Q: The target is a bacterial phosphoglycolate phosphatase.

Target sequence: MSDTTRQTVKIIAFDCDGVLFDTDDANRAYYNRILVNMGLPEMTDAQFSYVQMHTVNDSLAFLCGADGLDRAQALRKGLGYGPFIRHMKKAPGLEDLLDRLYNRVHTAIATNRSNTMNRVLAEHGLADRFEMVVTALDVMRPKPAPEQLLKILDRFGAAPSEMIYIGDSELDERAATSAQVPFIAYNNPALKADFHAPDMRAVGTILDRFSLAGRTGE

Starting minibinder sequence: NKREVYQAMIADGSLTRETVDAAVEEVFGDNPQLLAAYRRHAAKARTPEEAGEAFMRLYDVLRNSP

Predicted starting complex, target first:
Amino acid sequence: MSDTTRQTVKIIAFDCDGVLFDTDDANRAYYNRILVNMGLPEMTDAQFSYVQMHTVNDSLAFLCGADGLDRAQALRKGLGYGPFIRHMKKAPGLEDLLDRLYNRVHTAIATNRSNTMNRVLAEHGLADRFEMVVTALDVMRPKPAPEQLLKILDRFGAAPSEMIYIGDSELDERAATSAQVPFIAYNNPALKADFHAPDMRAVGTILDRFSLAGRTGE
Amino acid sequence: NKREVYQAMIADGSLTRETVDAAVEEVFGDNPQLLAAYRRHAAKARTPEEAGEAFMRLYDVLRNSP
């Protein structure tokens, strides 16, 4: 009869890389700078595909060999990710979605990024758009462990069913499953998820299925 | 190498909070964000082993995150 049976959602949580931002150009520039400093050729497309699915440590071992790994790590420590943040591109429709969510739900980030997350948000004009940002530095066990999602739930006093997590990787899928949080797979049809969204417009359509009520009486 | 040294100290009971803090200063000393993160986690550590785990977890973050 009515939609009073709609599930209430208080929190929308986002992964960063591959969800809030397309990081392809930034990551290509980052690894190629390390390779050039190592005296190695820039990545092939196949090598780029590998590094997009693996950690920095595994990627550098793959690109530079086991014997080159420690030198590559030392070079990247001096370089930092900061010079590459400008190559990151906001997901199309992201700001329109965040405008729609404003004052209706709590918004949060759960990311395995570490020390650059606040700078990424500031440089892209998003510094004020998220109530909580949980980086790899804020937990003992980053994704695929559920700890980042549990920290967000605890902060807002919410049950797992009252948060939706939006992620693009197997790490996100596993974290959401372990936390028992409804999961939207963003632009990755290979993942197991409650919903699939190819873009932010589709995320908005999925969210229409829920009662968004993250604020008291709101 | 660092992991092997710490595992040996755990096995023989010689790991102290001071040993962990020294390694933190050596490895994270010029990274205020990692130092602050270590201090937040270590404040809740009840044993040198828990502080050492916090250090090793953040060391892994350093090596794995862009």
């Amino acid at each position: 009869m009515s939609d009073t049976t709609r599930q209430t959602v208080k929190i929308i949580a986002f992964d960063c890389d591959g969800v809030l931002f397309d990081t392809d150009d930034a990551n290509r520039a980052y690894y190629n700078r390390i390779l050039v400093n190592m005296g190695l050729p820039e990545m092939t497309d196949a090598q780029f595909s590998y590094v997009q699915m693996h950690t920095v440590n595994d990627s550098l071992a793959f690109l530079c060999g086991a014997d080159g790994l420690d030198r590559a790590q030392a070079l990247r420590k001096g370089l930092g990710y900061g010079p590459f943040i400008r190559h990151m591109k906001k997901a199309p429709g992201l700001e329109d979605l965040l405008d729609r969510l404003y004052n209706r739900v709590h918004t949060a980030i759960a990311t395995n990024r570490s020390n650059t997350m606040n700078r990424v948000l500031a440089e892209h004009g998003l510094a004020d758009r998220f109530e909580m940002v949980v980086t790899a530095l804020d937990v003992m066990r980053p994704k695929p462990a559920p700890e980042q999602l549990l920290k967000i739930l605890d902060r807002f006093g919410a049950a797992p069913s009252e948060m939706i997590y939006i992620g693009d990787s197997e790490l996100d899928e596993r974290a959401a499953t372990s936390a028992q949080v409804p999961f939207i797979a963003y632009n990755n049809p290979a993942l197991k998820a409650d919903f699939h969204a190819p873009d932010m417009r589709a995320v908005g359509t999925i969210l229409d299925r829920f009662s968004l009520a993250g604020r008291t009486g709101e | 190498n660092k992991r092997e040294v710490y595992q040996a100290m755990i096995a023989d009971g010689s790991l102290t909070r001071e040993t962990v803090d020294a390694a933190v200063e050596e490895v994270f000393g010029d990274n205020p964000q990692l130092l602050a993160a270590y201090r937040r986690h270590a404040a809740k550590a009840r044993t040198p082993e828990e502080a050492g785990e916090a250090f090793m977890r953040l060391y892994d973050v350093l090596r794995n995150s862009p």

A: Every structure and outcome here is predicted, and none comes from measurement.

Q: Briefly, what do R40F and A54F together do to binding?

A: They are predicted to impair it greatly. On binder helix 3, R40 forms a salt bridge with target D138, whereas the uncharged F40 finds no lasting contact. On helix 4, F54 rests against target M140, as the alanine does. Binder Q33 also loses its hydrogen bond to the backbone of target N115. The missing salt bridge is a plausible cause, but the changes cannot be judged separately. The starting design remains the running best.

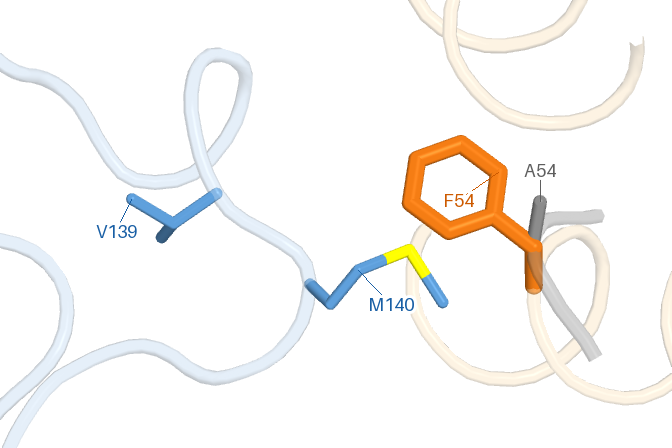
A54F beside target V139 and M140, with the old side chain in gray, the new one in orange and target residues in blue. These views use one predicted model apiece and draw its polar contacts as dashes; the discussion ignores those that don't recur across predictions.

Q: With the H41I variant, does the binder become less sticky toward the target?

A: Yes, it is predicted to be less sticky. H41, on binder helix 3, hydrogen bonds to the backbone of target L137 and lies against target V139 and M140. Isoleucine has no polar group to offer and only grazes these residues, while binder A54 loses touch with target M140. Hydrophobicity alone seems insufficient here, and H41 stays.

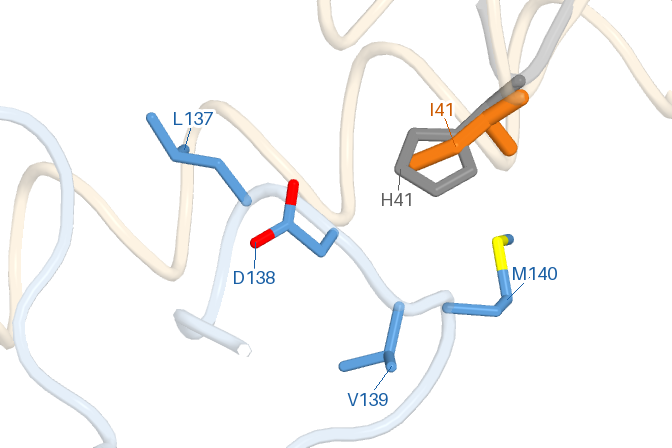
H41I with target L137, D138, V139 and M140.

Q: What happens to binding if we go with Q33D and P66F?

A: Predicted binding improves, and this variant becomes the running best. At the binder's C-terminal tip, proline touches target V56 and Y81. Phenylalanine keeps those contacts, reaches target N27, Y30 and Y31, and hydrogen bonds through its backbone to target S114. On helix 3, D33 still leans on target N115 but lacks the glutamine's hydrogen bond. An aromatic ring plausibly suits the tyrosine-rich patch, though the gain belongs to the pair.

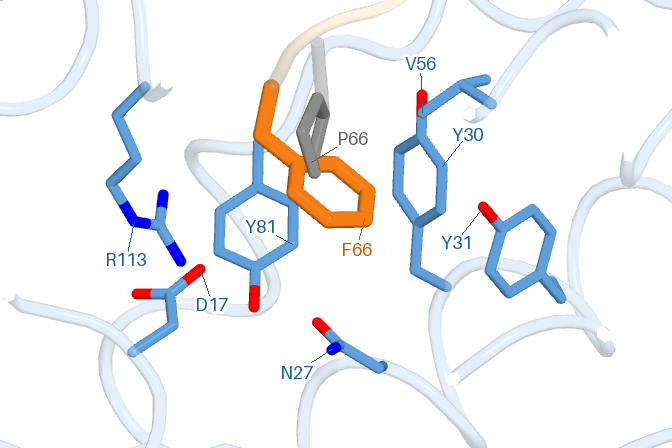
P66F among target N27, Y30, Y31, V56 and Y81.

Q: Would you expect E49A to help this binder engage the target?

A: No, modelled engagement seems about the same. Neither glutamate nor alanine at this helix 4 position stays in contact with the target, which may be why the charge matters little. Binder E53 loses its contact with target M140 at no evident cost. The change is not carried forward.

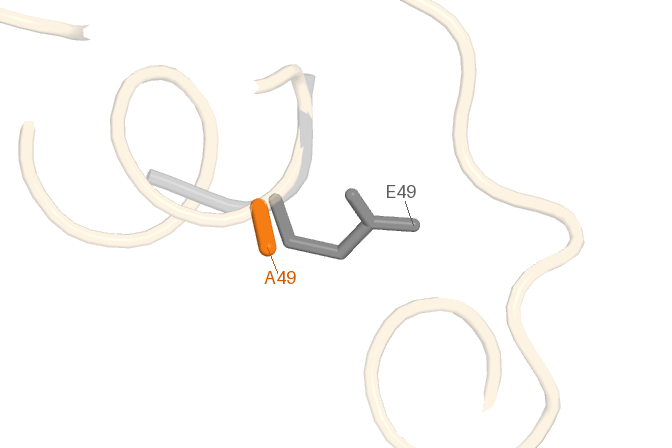
E49A, with no target residue near enough to be drawn.

Q: In short, how do R63K and N64I affect binding?

A: They impair predicted binding severely. At the end of binder helix 4, the R63 side chain forms a salt bridge with target D70, hydrogen bonds to target N57 and lies along target Q73. Lysine retains only the backbone hydrogen bonds, suggesting that positive charge cannot stand in for arginine's reach and branched head. I64 still touches target T55 but loses the asparagine's hydrogen bond to it. Either change could be responsible, and neither is kept.

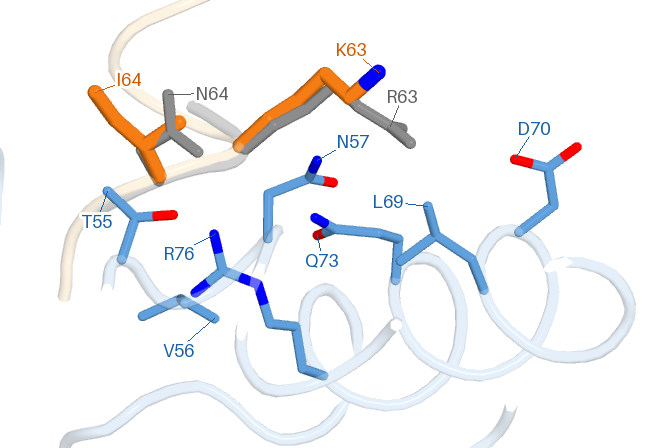
R63K and N64I with target T55, V56, N57, D70, Q73 and R76.

Q: Does the L62V variant hold the target less tightly?

A: Yes, its predicted hold is weaker. Either residue at this helix 4 position hydrogen bonds to target R76 through its backbone. The differences lie elsewhere, including lost contacts between binder D33 and target N115 and between binder A37 and target L137. Valine is shorter and less comfortable in a helix, so it may alter how the binder's helices sit. L62 stays.

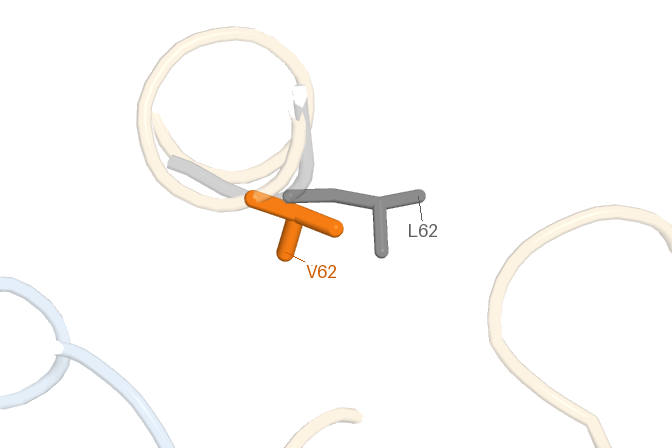
L62V, with no target residue within drawing distance.

Q: What happens to binding with R57A and F66P?

A: Very little; predicted binding is roughly unchanged. Returning to proline gives up the tip's contacts with target N27, Y30, Y31 and S114. On helix 4, A57 keeps the contact with target M140 while removing a positive charge close to target R141. Relief of that repulsion might offset a loss at the tip, or both effects might be small. The running best keeps R57 and F66.

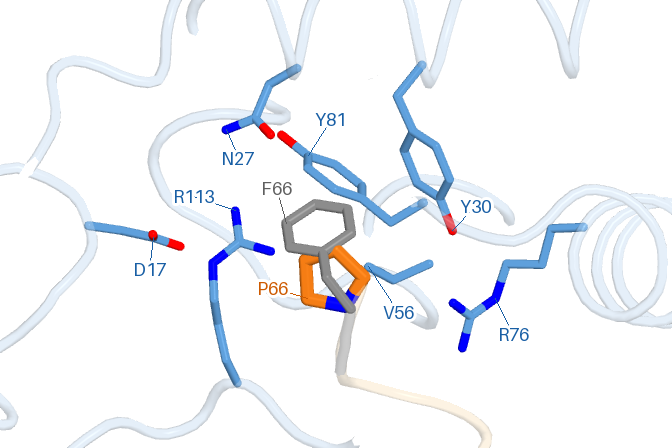
F66P with target N27, Y30, V56 and Y81.

Q: Should H41Y help the binder engage the target?

A: No, it is expected to hinder engagement. Tyrosine still lies against target V139 and M140, but it hydrogen bonds to the target backbone at D138 and V139 instead of L137. These contacts do not clearly explain the decline. Since isoleucine also fares worse, the site may prefer histidine's combination of compact shape and polarity. The change is dropped.

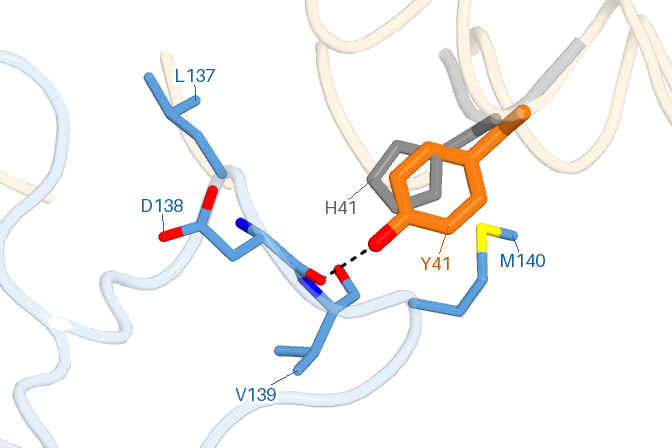
H41Y alongside target L137, D138, V139 and M140.

Q: Briefly, what does L34F do to binding?

A: It improves predicted binding. On binder helix 3, leucine touches only target L137, while phenylalanine also extends to target S114 and N115. The broader ring probably covers more of the surface between that loop and the hydrophobic L137. L34F joins Q33D and P66F in the running best.

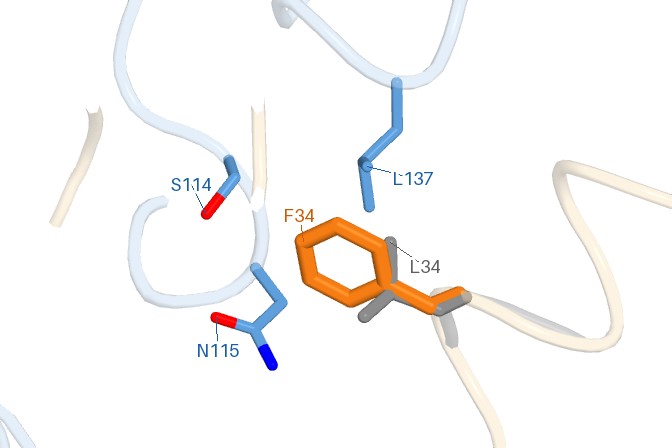
L34F with target S114, N115 and L137.

Q: With V27E, does the binder become less sticky?

A: Yes, less sticky according to the prediction. Valine, on binder helix 2, only brushes target K77, and glutamate does the same, forming no salt bridge despite its opposite charge. Meanwhile, binder F34 loses its contacts with target S114, N115 and L137, so the cost may be indirect. V27 stays.

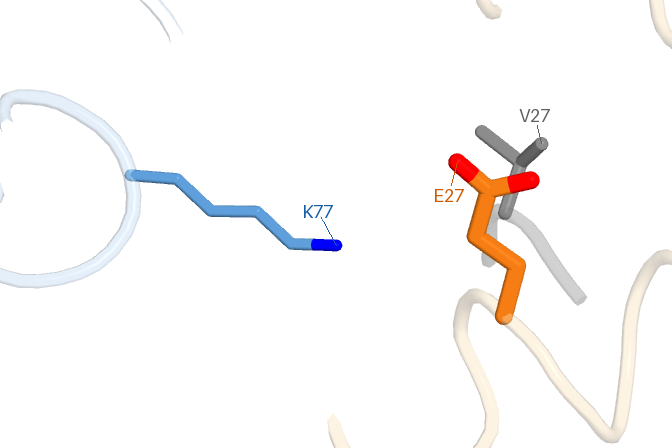
V27E near target K77.

Q: What happens to binding if we take L58R and F66D?

A: Computed binding gets much weaker. On helix 4, R58 gives up the leucine's contact with target L137 and hydrogen bonds to the target backbone at V139 and M140. At the tip, D66 leaves target N27, Y30, Y31 and V56, forming a salt bridge with target R113 and hydrogen bonds with target S114 and T116. Binder R40 also loses its salt bridge to target D138. The new polar contacts may not repay the lost packing and the cost of stripping water from charged groups. Neither change is kept.

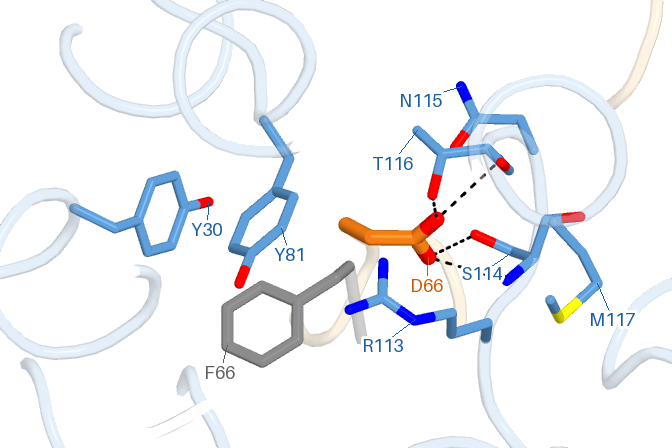
F66D with target Y30, Y81, R113, S114 and T116.

Q: Would you expect Y6V and R57S to help engagement?

A: Yes, they are predicted to help, and both enter the running best. Position 6, on binder helix 1, has no persistent target contact with either residue. S57 keeps a hydrogen bond to the backbone of target M140 and, although it loses the arginine's packing, no longer puts a positive charge beside target R141. Binder H41 gains a hydrogen bond to the backbone of target V139. Reduced repulsion is a reasonable explanation, but Y6V may contribute through the binder's fold.

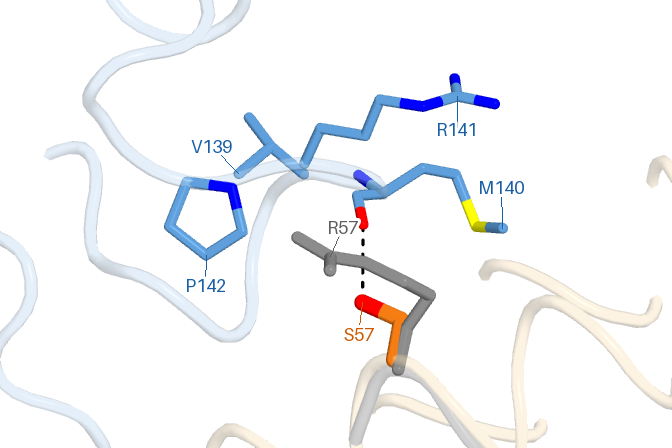
R57S beside target V139, M140, R141 and P142.

Q: In brief, what is the effect of V27I and A37L on binding?

A: They are predicted to impair it sharply. I27 loses the valine's faint contact with target K77, and L37, on helix 3, sits against target L137 just as alanine does. Nearby, however, binder D33 parts from target N115, binder F34 from target S114, and binder R40 from target D138. The larger leucine may wedge helix 3 away, although this variant does not isolate it. Both changes are discarded.

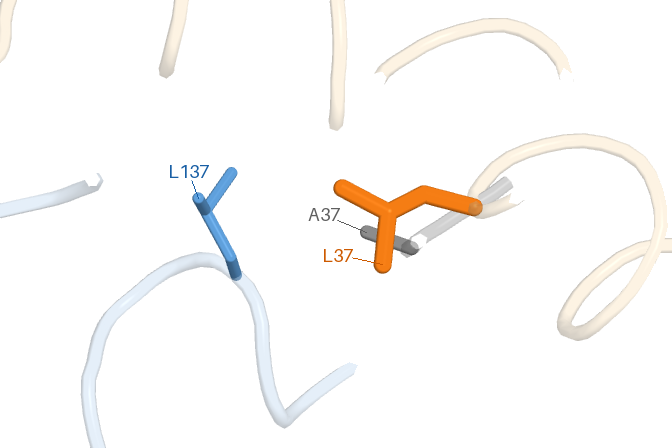
A37L next to target L137.

Q: With D33L and N64L, does the binder grip the target less well?

A: Yes, its predicted grip is far weaker. L33 still touches target N115, and L64 keeps both the contact with target T55 and the backbone hydrogen bond to target V56. The contacts therefore leave this large drop unexplained. Both changes put hydrophobic side chains beside polar target residues, which may be unfavorable. The running best retains D33 and N64.

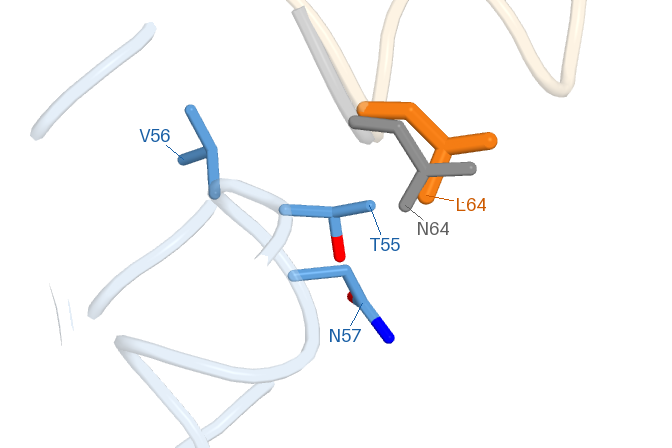
N64L with target T55, V56 and N57.

Q: What happens to binding if we go with A54V and S65G?

A: Nothing much; modelled binding stays about level. V54 meets target M140 as alanine does. In the binder's tail, G65 preserves the backbone hydrogen bond to target R76 but loses the serine's bond to the backbone of target N112. That hydroxyl appears dispensable, unless the valine compensates for it. The running best is unchanged.

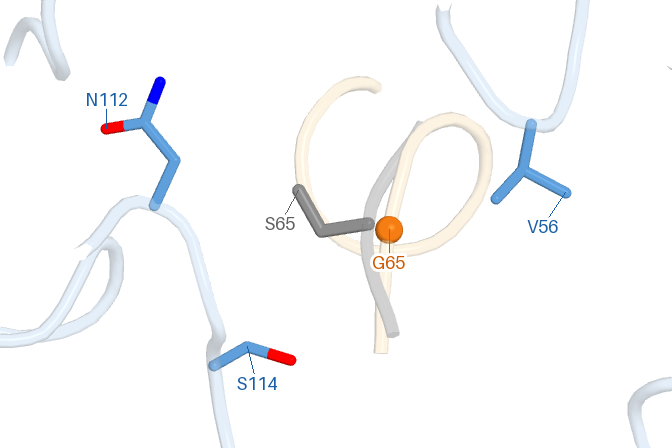
S65G with target V56, N112 and S114.

Q: Would L58W and L62Q help this binder engage the target?

A: No, they are expected to hinder it greatly. W58 still contacts target L137, and Q62 keeps the backbone hydrogen bond to target R76. On helix 3, though, binder R40 loses its salt bridge to target D138, and binder H41 loses its hydrogen bonds to the target backbone. Tryptophan's bulk or glutamine's polarity may disturb the fit between the binder's helices. Neither change is carried forward.

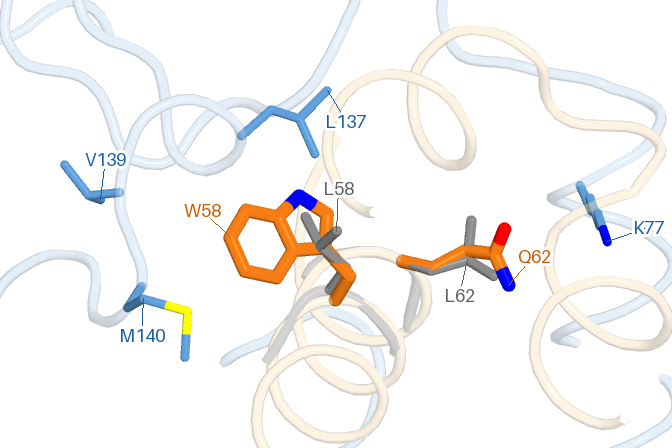
L58W and L62Q with target K77, L137, V139 and M140.

Q: Which design ranks highest overall?

A: The one carrying Y6V, Q33D, L34F, R57S and P66F. It is predicted to bind far better than the start, and its interface is modelled with confidence.

Its sequence: NKREVVQAMIADGSLTRETVDAAVEEVFGDNPDFLAAYRRHAAKARTPEEAGEAFMSLYDVLRNSF

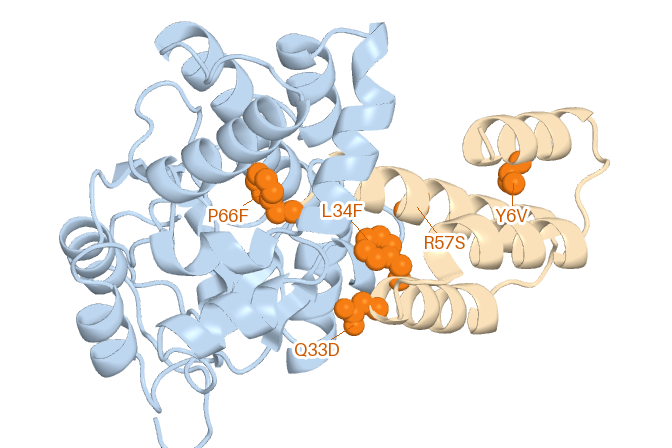
The whole final complex, with the target in pale blue, the binder in pale orange and the side chains that differ from the start as orange spheres.

Q: What does this target want from a binder?

A: The predictions favor a close fit around the target stretch from L137 to M140. The clearest evidence, from single changes, supports an aromatic ring at binder position 34 and histidine at 41. Paired changes suggest keeping a small residue at 37, leucine at 58, and arginine at 40 to meet target D138. They also point to a small, uncharged side chain at binder position 57, beside target R141.

At the binder's C-terminal end, the favored design has leucine at 62, arginine at 63 reaching target N57 and D70, and asparagine at 64. Phenylalanine at 66 sits among target Y30, Y31 and Y81, though its own contribution is never isolated.

The predictions argue against glutamate at binder position 27 and valine at 62 and, less directly, against extra bulk at 37 or 58, hydrophobic replacements at 64, and charges at 58 and 66. A change's neighbors deserve as much attention as the change itself, since several weaker variants keep their local contacts while helix 3 loses its own.